# Nanobody design against a PucR family regulator

A protein surface that mixes aromatic, aliphatic and charged side chains poses a chemical problem: a binder must cover the greasy parts without stripping water from polar groups and leaving them unpaired. The target here was a PucR family transcriptional regulator from Actinomycetes, possibly a single domain of it, and the binder was a 123-residue nanobody. All structures and binding effects below were predicted by computation, and none was measured in a laboratory.

Target sequence: MSPSKDLLRTAEVFLDAGGVASIAAAHLHVHRTTLYYRLSRITETTGLDLQDGLDRLTLHLAIKAAKVCGYL

Starting nanobody: QVQLVESGGGLAKPGGSLRLSCVATGTSVRLGIVGWYRQAPGKDRELVAEINILGSTNYADSVKGRFTISRDDAKNAVYLQMSDLKSEDTAVYYCNIEVPPSGPDSSGHESYWGQGTRVTVSS

Modelled complex:
Amino acid sequence: MSPSKDLLRTAEVFLDAGGVASIAAAHLHVHRTTLYYRLSRITETTGLDLQDGLDRLTLHLAIKAAKVCGYL
Amino acid sequence: QVQLVESGGGLAKPGGSLRLSCVATGTSVRLGIVGWYRQAPGKDRELVAEINILGSTNYADSVKGRFTISRDDAKNAVYLQMSDLKSEDTAVYYCNIEVPPSGPDSSGHESYWGQGTRVTVSS
Repeated sequence: MSPSKDLLRTAEVFLDAGGVASIAAAHLHVHRTTLYYRLSRITETTGLDLQDGLDRLTLHLAIKAAKVCGYL
Repeated sequence: QVQLVESGGGLAKPGGSLRLSCVATGTSVRLGIVGWYRQAPGKDRELVAEINILGSTNYADSVKGRFTISRDDAKNAVYLQMSDLKSEDTAVYYCNIEVPPSGPDSSGHESYWGQGTRVTVSS
């Protein structure tokens, strides 16, 4: 899987889990350090703060909308 | 060659305050999960506080409301502000960083420890 697909899947799983890192890491079969590293990459790429509820909503909605529209 | 150096320990009275520092070299505190652990005589080492890569914090129940972890990315340091100290806080305090491994292995991690700084709280 390409690096950008790994990051988007990681973001979606994390956001679907309500921002609960332990649940997301388990679903992705990665250590929590890897999860947080990937999330930090998402933060750098998007400029969004994944500790902020509105930024979480923005990214979550964007991912879901992109999938519905066939961009993902 | 990752190195963590703790400082700021010492003797305090009950109700007092201390500030512990952990300065890292050979790695970046921004790219790892950094935690403070403590070990009292005859007990296992326990997590006291941690700060993850996103800046979120987690605390042991026994220190919530009294201890605060913070990170200074520019100084490559992590701090533990200890307030309202109690005799049960007496321990050697250790700094730890967990970083993702280099390369493609996404299930592993690397962990590094400092040598510790002693905190003694006594009347």

Residues are numbered sequentially along each chain, without an antibody numbering scheme. Each design was built on and compared with the current lead, initially the starting nanobody, which had no reliably modelled binding position.

## 1. L31Y

L31Y, in CDR1, was predicted to be neutral. Tyrosine offered an aromatic ring and a hydroxyl in place of leucine's branched hydrocarbon, but the nanobody's placement remained uncertain, and the edit was not kept.

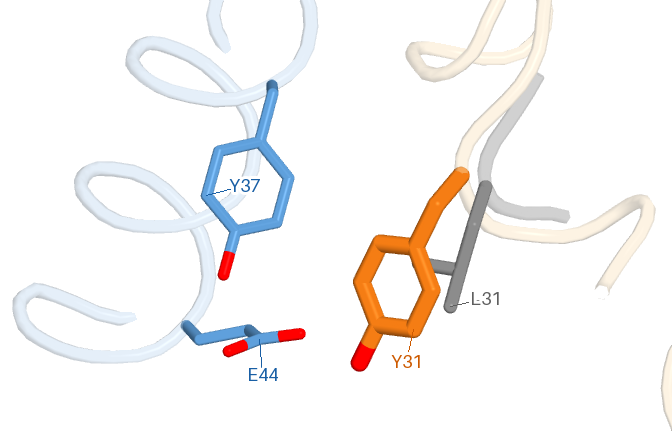
L31Y near target Tyr37 and Glu44, with the old side chain gray, the new one orange and target residues blue. Here and below, any dashes link polar atoms that lie close in one sampled model; the description keeps to bonds found in a majority of the models.

## 2. I53Y/P100Y

The pair I53Y/P100Y was predicted to be deleterious. It added bulky rings to CDR2 and CDR3 and removed a proline's backbone constraint. With no dependable pose before or after, contacts could not explain the decline.

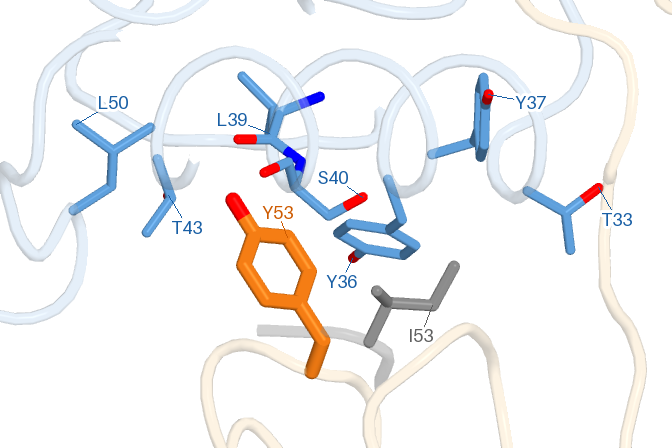
I53Y with target Thr33, Tyr36, Tyr37, Leu39, Ser40, Thr43 and Leu50.

## 3. E50G/I53R

A deleterious effect was predicted for E50G/I53R. Removing an acid and adding a long basic side chain made CDR2 more positive, while the binding position stayed unresolved.

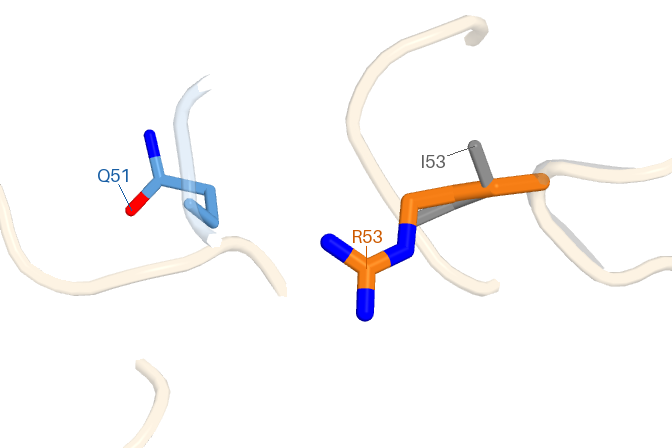
I53R near target Gln51, with the old binder laid onto the new pose.

## 4. I33R/S56I

I33R/S56I came out as deleterious in the prediction. CDR1 traded a hydrophobic side chain for a charge, and CDR2 a small hydroxyl for a hydrophobic branch. The model was too uncertain to implicate either.

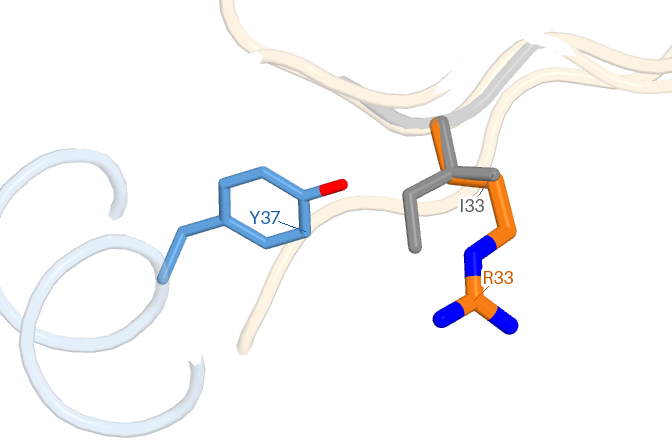
I33R near target Tyr37, with the old binder laid onto the new pose.

## 5. G55S/S56D

The neighboring CDR2 edits G55S/S56D were predicted to be deleterious. They reduced backbone freedom and added a negative charge, without settling the nanobody on the target.

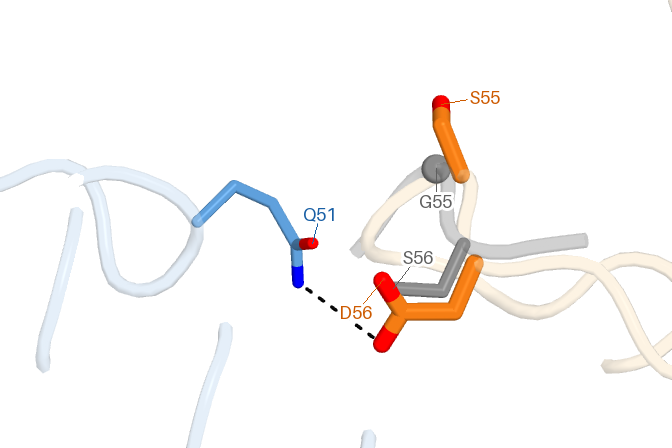
G55S and S56D near target Gln51.

## 6. E50Y

On its own, E50Y was predicted to be deleterious. A neutral ring was a poorer choice than the CDR2 carboxylate, though no trustworthy contacts were available to show why.

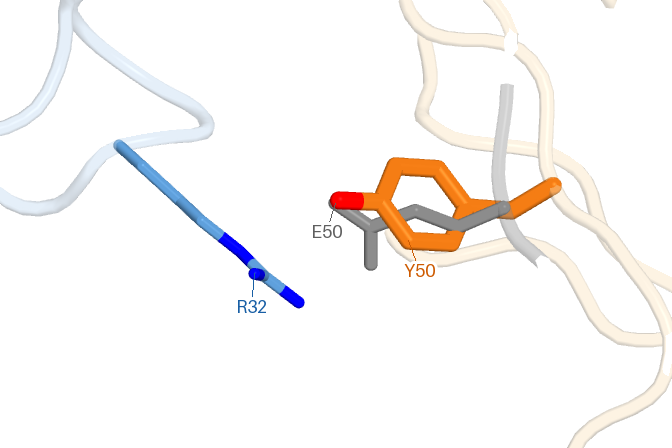
E50Y near target Arg32.

## 7. L54N

For L54N, the predicted effect was deleterious. A polar amide replaced a CDR2 leucine of similar size, hinting that hydrophobic character mattered there, but the pose remained undefined.

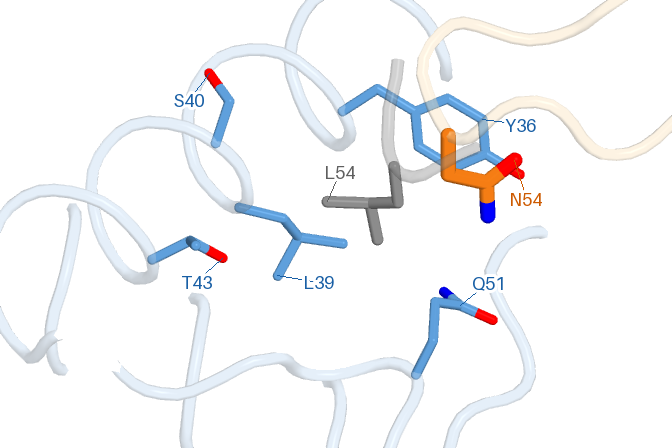
L54N with target Tyr36, Leu39, Ser40, Thr43 and Gln51.

## 8. I53G

I53G was predicted to be strongly beneficial and became the current lead. The nanobody now had a credible pose, with its CDR2 Gly53 just grazing the target's helical Tyr36 and Ser40. Such light contact suggested that the gain came from removing bulk or freeing the backbone, letting the loop approach the helix. That reading also fitted the poor showing of tyrosine and arginine here, although both had come with other edits.

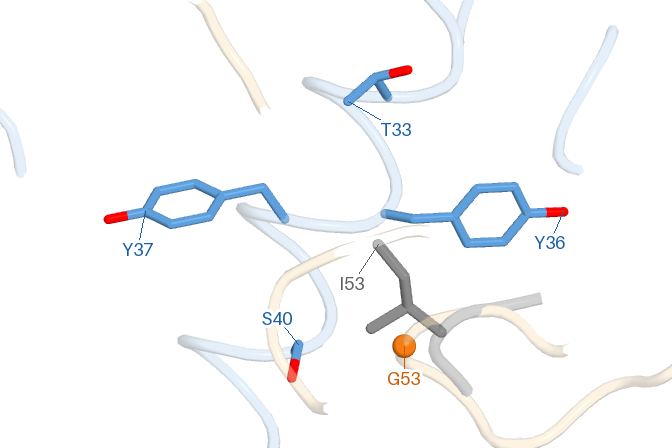
I53G with target Thr33, Tyr36, Tyr37 and Ser40.

## 9. S107M

In CDR3, S107M was predicted to be neutral. Serine had brushed target His31, whereas the longer methionine lay against His29 and Val30 in the same target loop. The added packing brought no clear advantage, and the current lead stood.

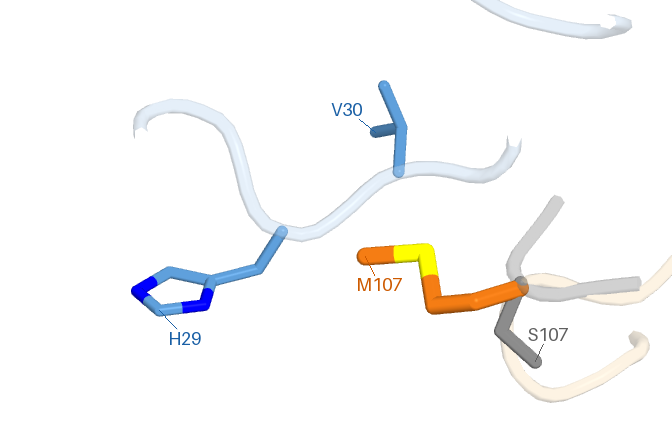
S107M beside target His29 and Val30.

## 10. L54I/S106K

Together, L54I/S106K were predicted to be beneficial and gave the new current lead. In CDR2, Ile54 kept leucine's packing against target Tyr36, Leu39 and Leu50 and its backbone hydrogen bond to Gln51, but gave up packing on Phe14 and Gln51. In CDR3, Ser106 had rested on target Thr34, while Lys106 lay against Val30 and formed a backbone-to-backbone hydrogen bond with His31.

The backbones of binder Gly53 and Gly55 also gained hydrogen bonds to target Ser40 and Gln51, respectively. Better seating of both loops was a plausible explanation, but neither edit could be credited alone.

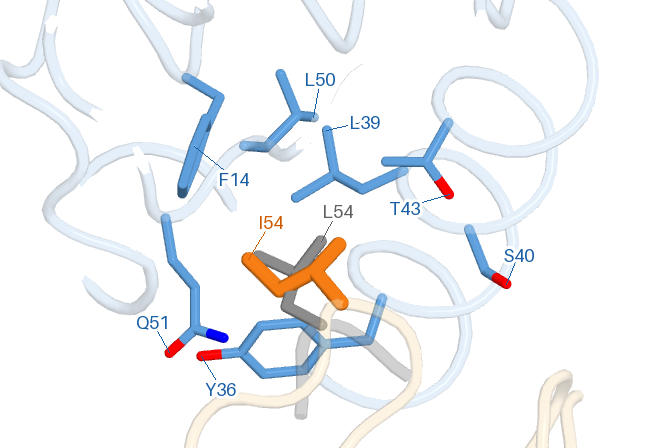
L54I with target Phe14, Tyr36, Leu39, Ser40, Thr43, Leu50 and Gln51.

## 11. L31E

The prediction for L31E was neutral, leaving the current lead in place. Glutamate packed against target Tyr37 as leucine had, presumably through its methylene groups, but gained no salt bridge. Backbone hydrogen bonds from binder Arg30 and Gly53 to target Ser40 disappeared without evident cost.

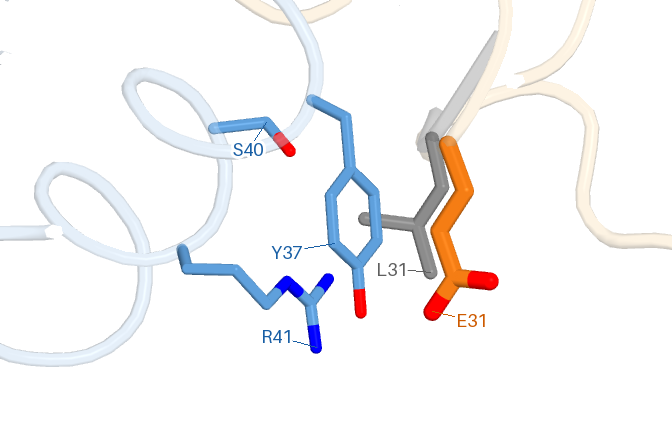
L31E with target Tyr37, Ser40 and Arg41.

## 12. I33D/S56A

I33D/S56A was predicted to be strongly deleterious. Binder Ile33 had packed against target Arg32, Thr33 and Tyr36, and aspartate replaced all of this with a salt bridge to Arg32. Ala56 lacked serine's hydroxyl, though its backbone hydrogen-bonded to target Gln51. Binder Arg30 and Gly53 lost their bonds to Ser40, and Ile54 lost contact with Leu50. The new charge pair probably could not repay the lost hydrophobic packing, although the edits were not separated.

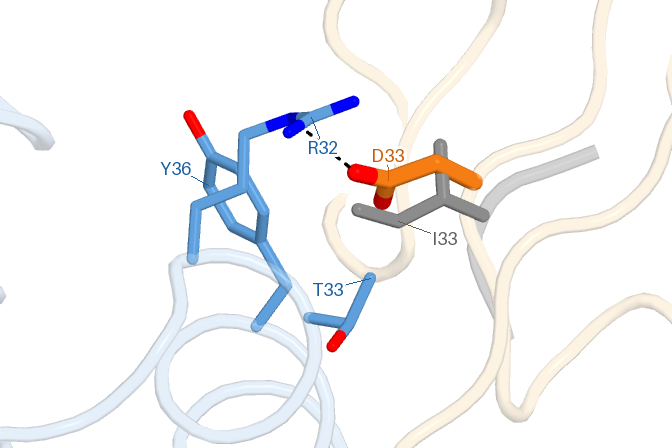
I33D with target Arg32, Thr33 and Tyr36.

## 13. I54H/G108D

A strongly deleterious effect was predicted for I54H/G108D. The pose itself became unreliable. A polar ring had replaced Ile54 at the target's hydrophobic Tyr36, Leu39 and Leu50 patch, and an acid had replaced CDR3 Gly108, which had skimmed target His31 and Thr33. Either a polarity mismatch or crowding could have been responsible.

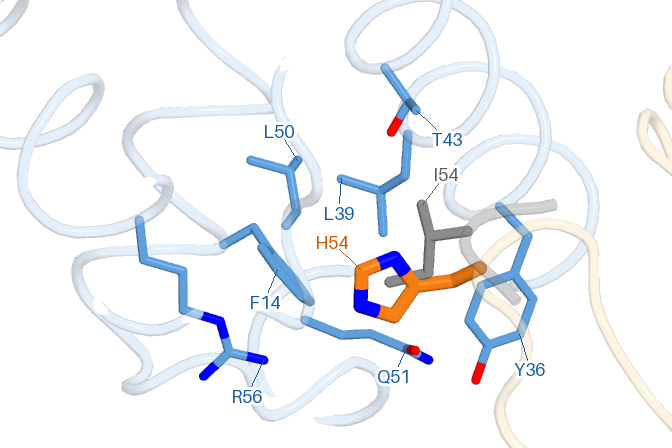
I54H with target Phe14, Tyr36, Leu39, Thr43, Leu50, Gln51 and Arg56.

## 14. I54V/H109K

I54V/H109K was also predicted to be deleterious. The smaller Val54 still reached target Tyr36, Leu39 and Leu50 but lost the backbone hydrogen bond to Gln51, and binder Gly53 lost its bond to Ser40. In CDR3, lysine kept histidine's packing on target His31 but neither the hydrogen bond to it nor the contact with Thr33. Both loops thus lost interactions, and either could have caused the decline.

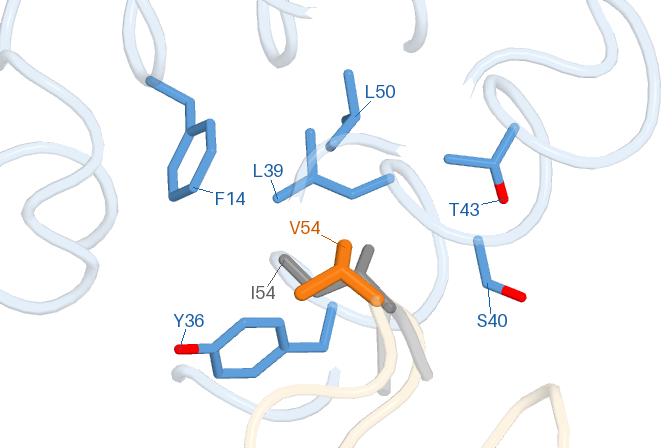
I54V with target Phe14, Tyr36, Leu39, Ser40, Thr43 and Leu50.

## 15. I54L/E98D

The combination I54L/E98D was predicted to be neutral and was not carried forward. Leu54 kept isoleucine's contacts and added target Phe14. In CDR3, Glu98 had formed a salt bridge with target Arg32 and packed on Thr33, while the shorter aspartate lost the bridge and only grazed Thr33. Binder Gly53 and Gly55 also lost their backbone hydrogen bonds. Either these losses were cheap or the added packing offset them.

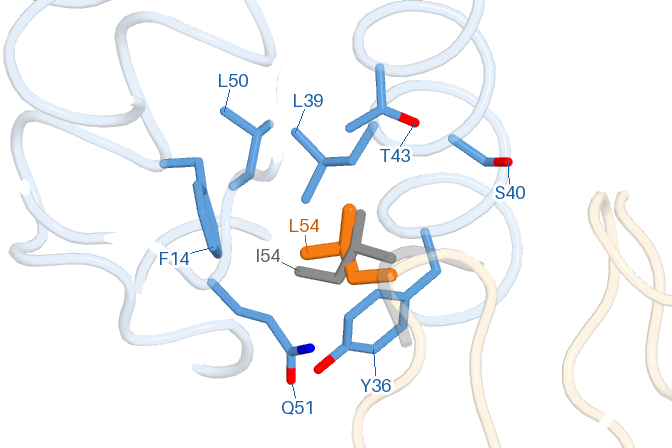
I54L with target Phe14, Tyr36, Leu39, Ser40, Thr43, Leu50 and Gln51.

## 16. L31Y/G55N

L31Y/G55N was predicted to be beneficial and took over as the current lead. Where Leu31 had packed only on target Tyr37, tyrosine extended along the helix to Arg41 and Glu44 and hydrogen-bonded to Glu44. Asn55 merely brushed target Gln51, losing glycine's backbone bond to it. Binder Ile54 gained Phe14, while hydrogen bonds from Arg30 and Gly53 to Ser40 and from Ser56 to Gln51 disappeared.

The tyrosine's reach offered an appealing explanation, but it was not isolated in this background. L31Y had been neutral in design 1, perhaps because that nanobody lacked a settled pose.

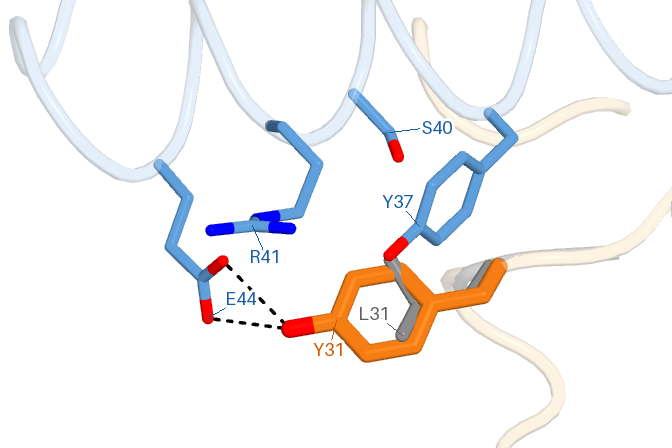
L31Y with target Tyr37, Ser40, Arg41 and Glu44.

## 17. S107R

S107R was predicted to be neutral and was set aside. Serine had lightly touched target Val30 and His31, and arginine added only a glancing contact with His29. As with methionine, the result suggested a peripheral CDR3 position with little side-chain preference.

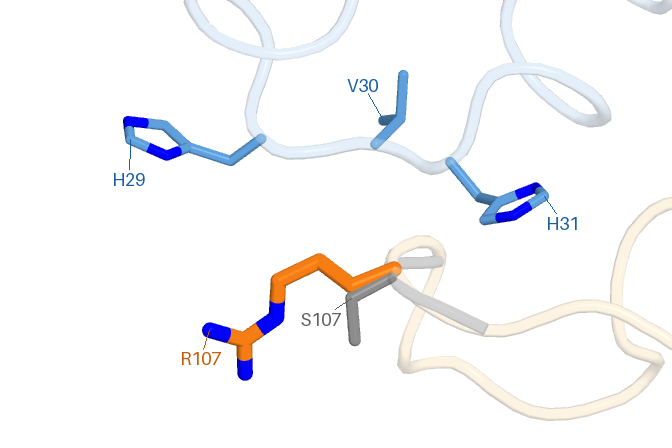
S107R beside target His29, Val30 and His31.

## 18. N52G/E98D

For N52G/E98D, the prediction was strongly deleterious. Binder Asn52, in CDR2, had packed against target Tyr36, whereas glycine made no lasting contact, and Asp98 again lost the salt bridge to Arg32. New contacts from binder Ser56 to Tyr36 and from Tyr31 to Ser40 did not compensate. Because E98D had been tolerated in design 15, suspicion fell on N52G, though the backgrounds and partner edits differed.

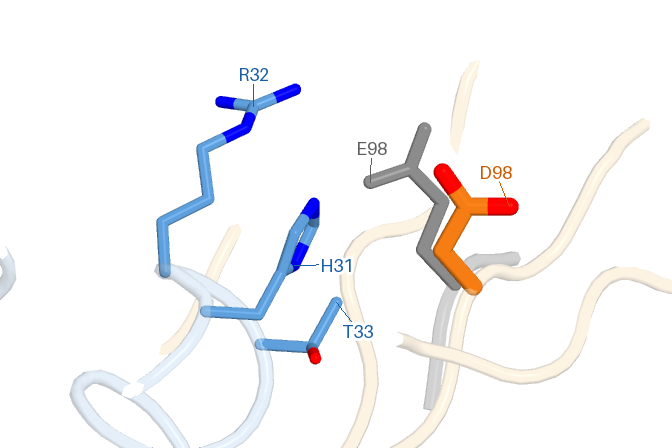
E98D with target His31, Arg32 and Thr33.

## The best design

Design 16 was the best overall, carrying L31Y/I53G/L54I/G55N/S106K. It was predicted to be far better than the starting nanobody, with a confidently modelled interface.

Final sequence: QVQLVESGGGLAKPGGSLRLSCVATGTSVRYGIVGWYRQAPGKDRELVAEINGINSTNYADSVKGRFTISRDDAKNAVYLQMSDLKSEDTAVYYCNIEVPPSGPDKSGHESYWGQGTRVTVSS

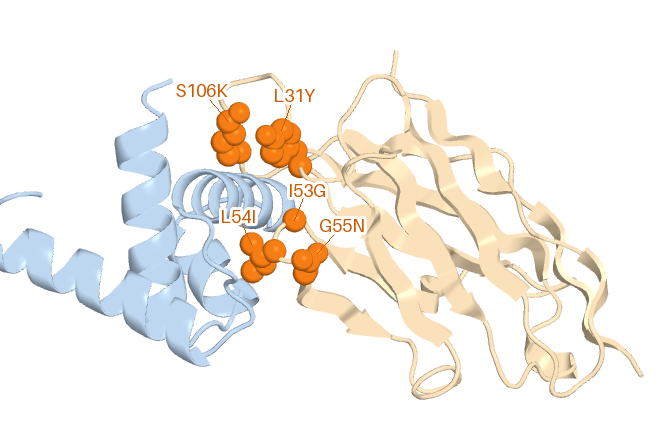
The whole final complex, with the target pale blue, the binder pale orange and side chains that differ from the start as orange spheres.

## What the target wants from a binder

The predictions favored room at binder position 53, where glycine gave the only large gain from a single edit. Next to it, they favored isoleucine or leucine at 54, covering target Phe14, Tyr36, Leu39 and Leu50. Binder Ile33 and Asn52 also packed against Tyr36, making that ring a center of the modelled interface.

Polar partners surrounded this packing. Binder Glu50 and Glu98 formed salt bridges with target Arg32, although the Glu98 bridge was dispensable in one design. Tyr31 supplied a long aromatic side chain with a hydroxyl for target Glu44, which binder Arg30 also touched. In CDR3, Pro100 rested on target Thr34 and Tyr37, while the Lys106 backbone and His109 hydrogen-bonded to His31. Position 107 tolerated varied side chains without benefit.

The predictions argued against bulk at binder position 53, polar residues at 54 and loss of the acid at 50. With less certainty, since those edits came in pairs, they also disfavored a charge at 33, glycine at 52, valine at 54, aspartate at 108 and lysine at 109.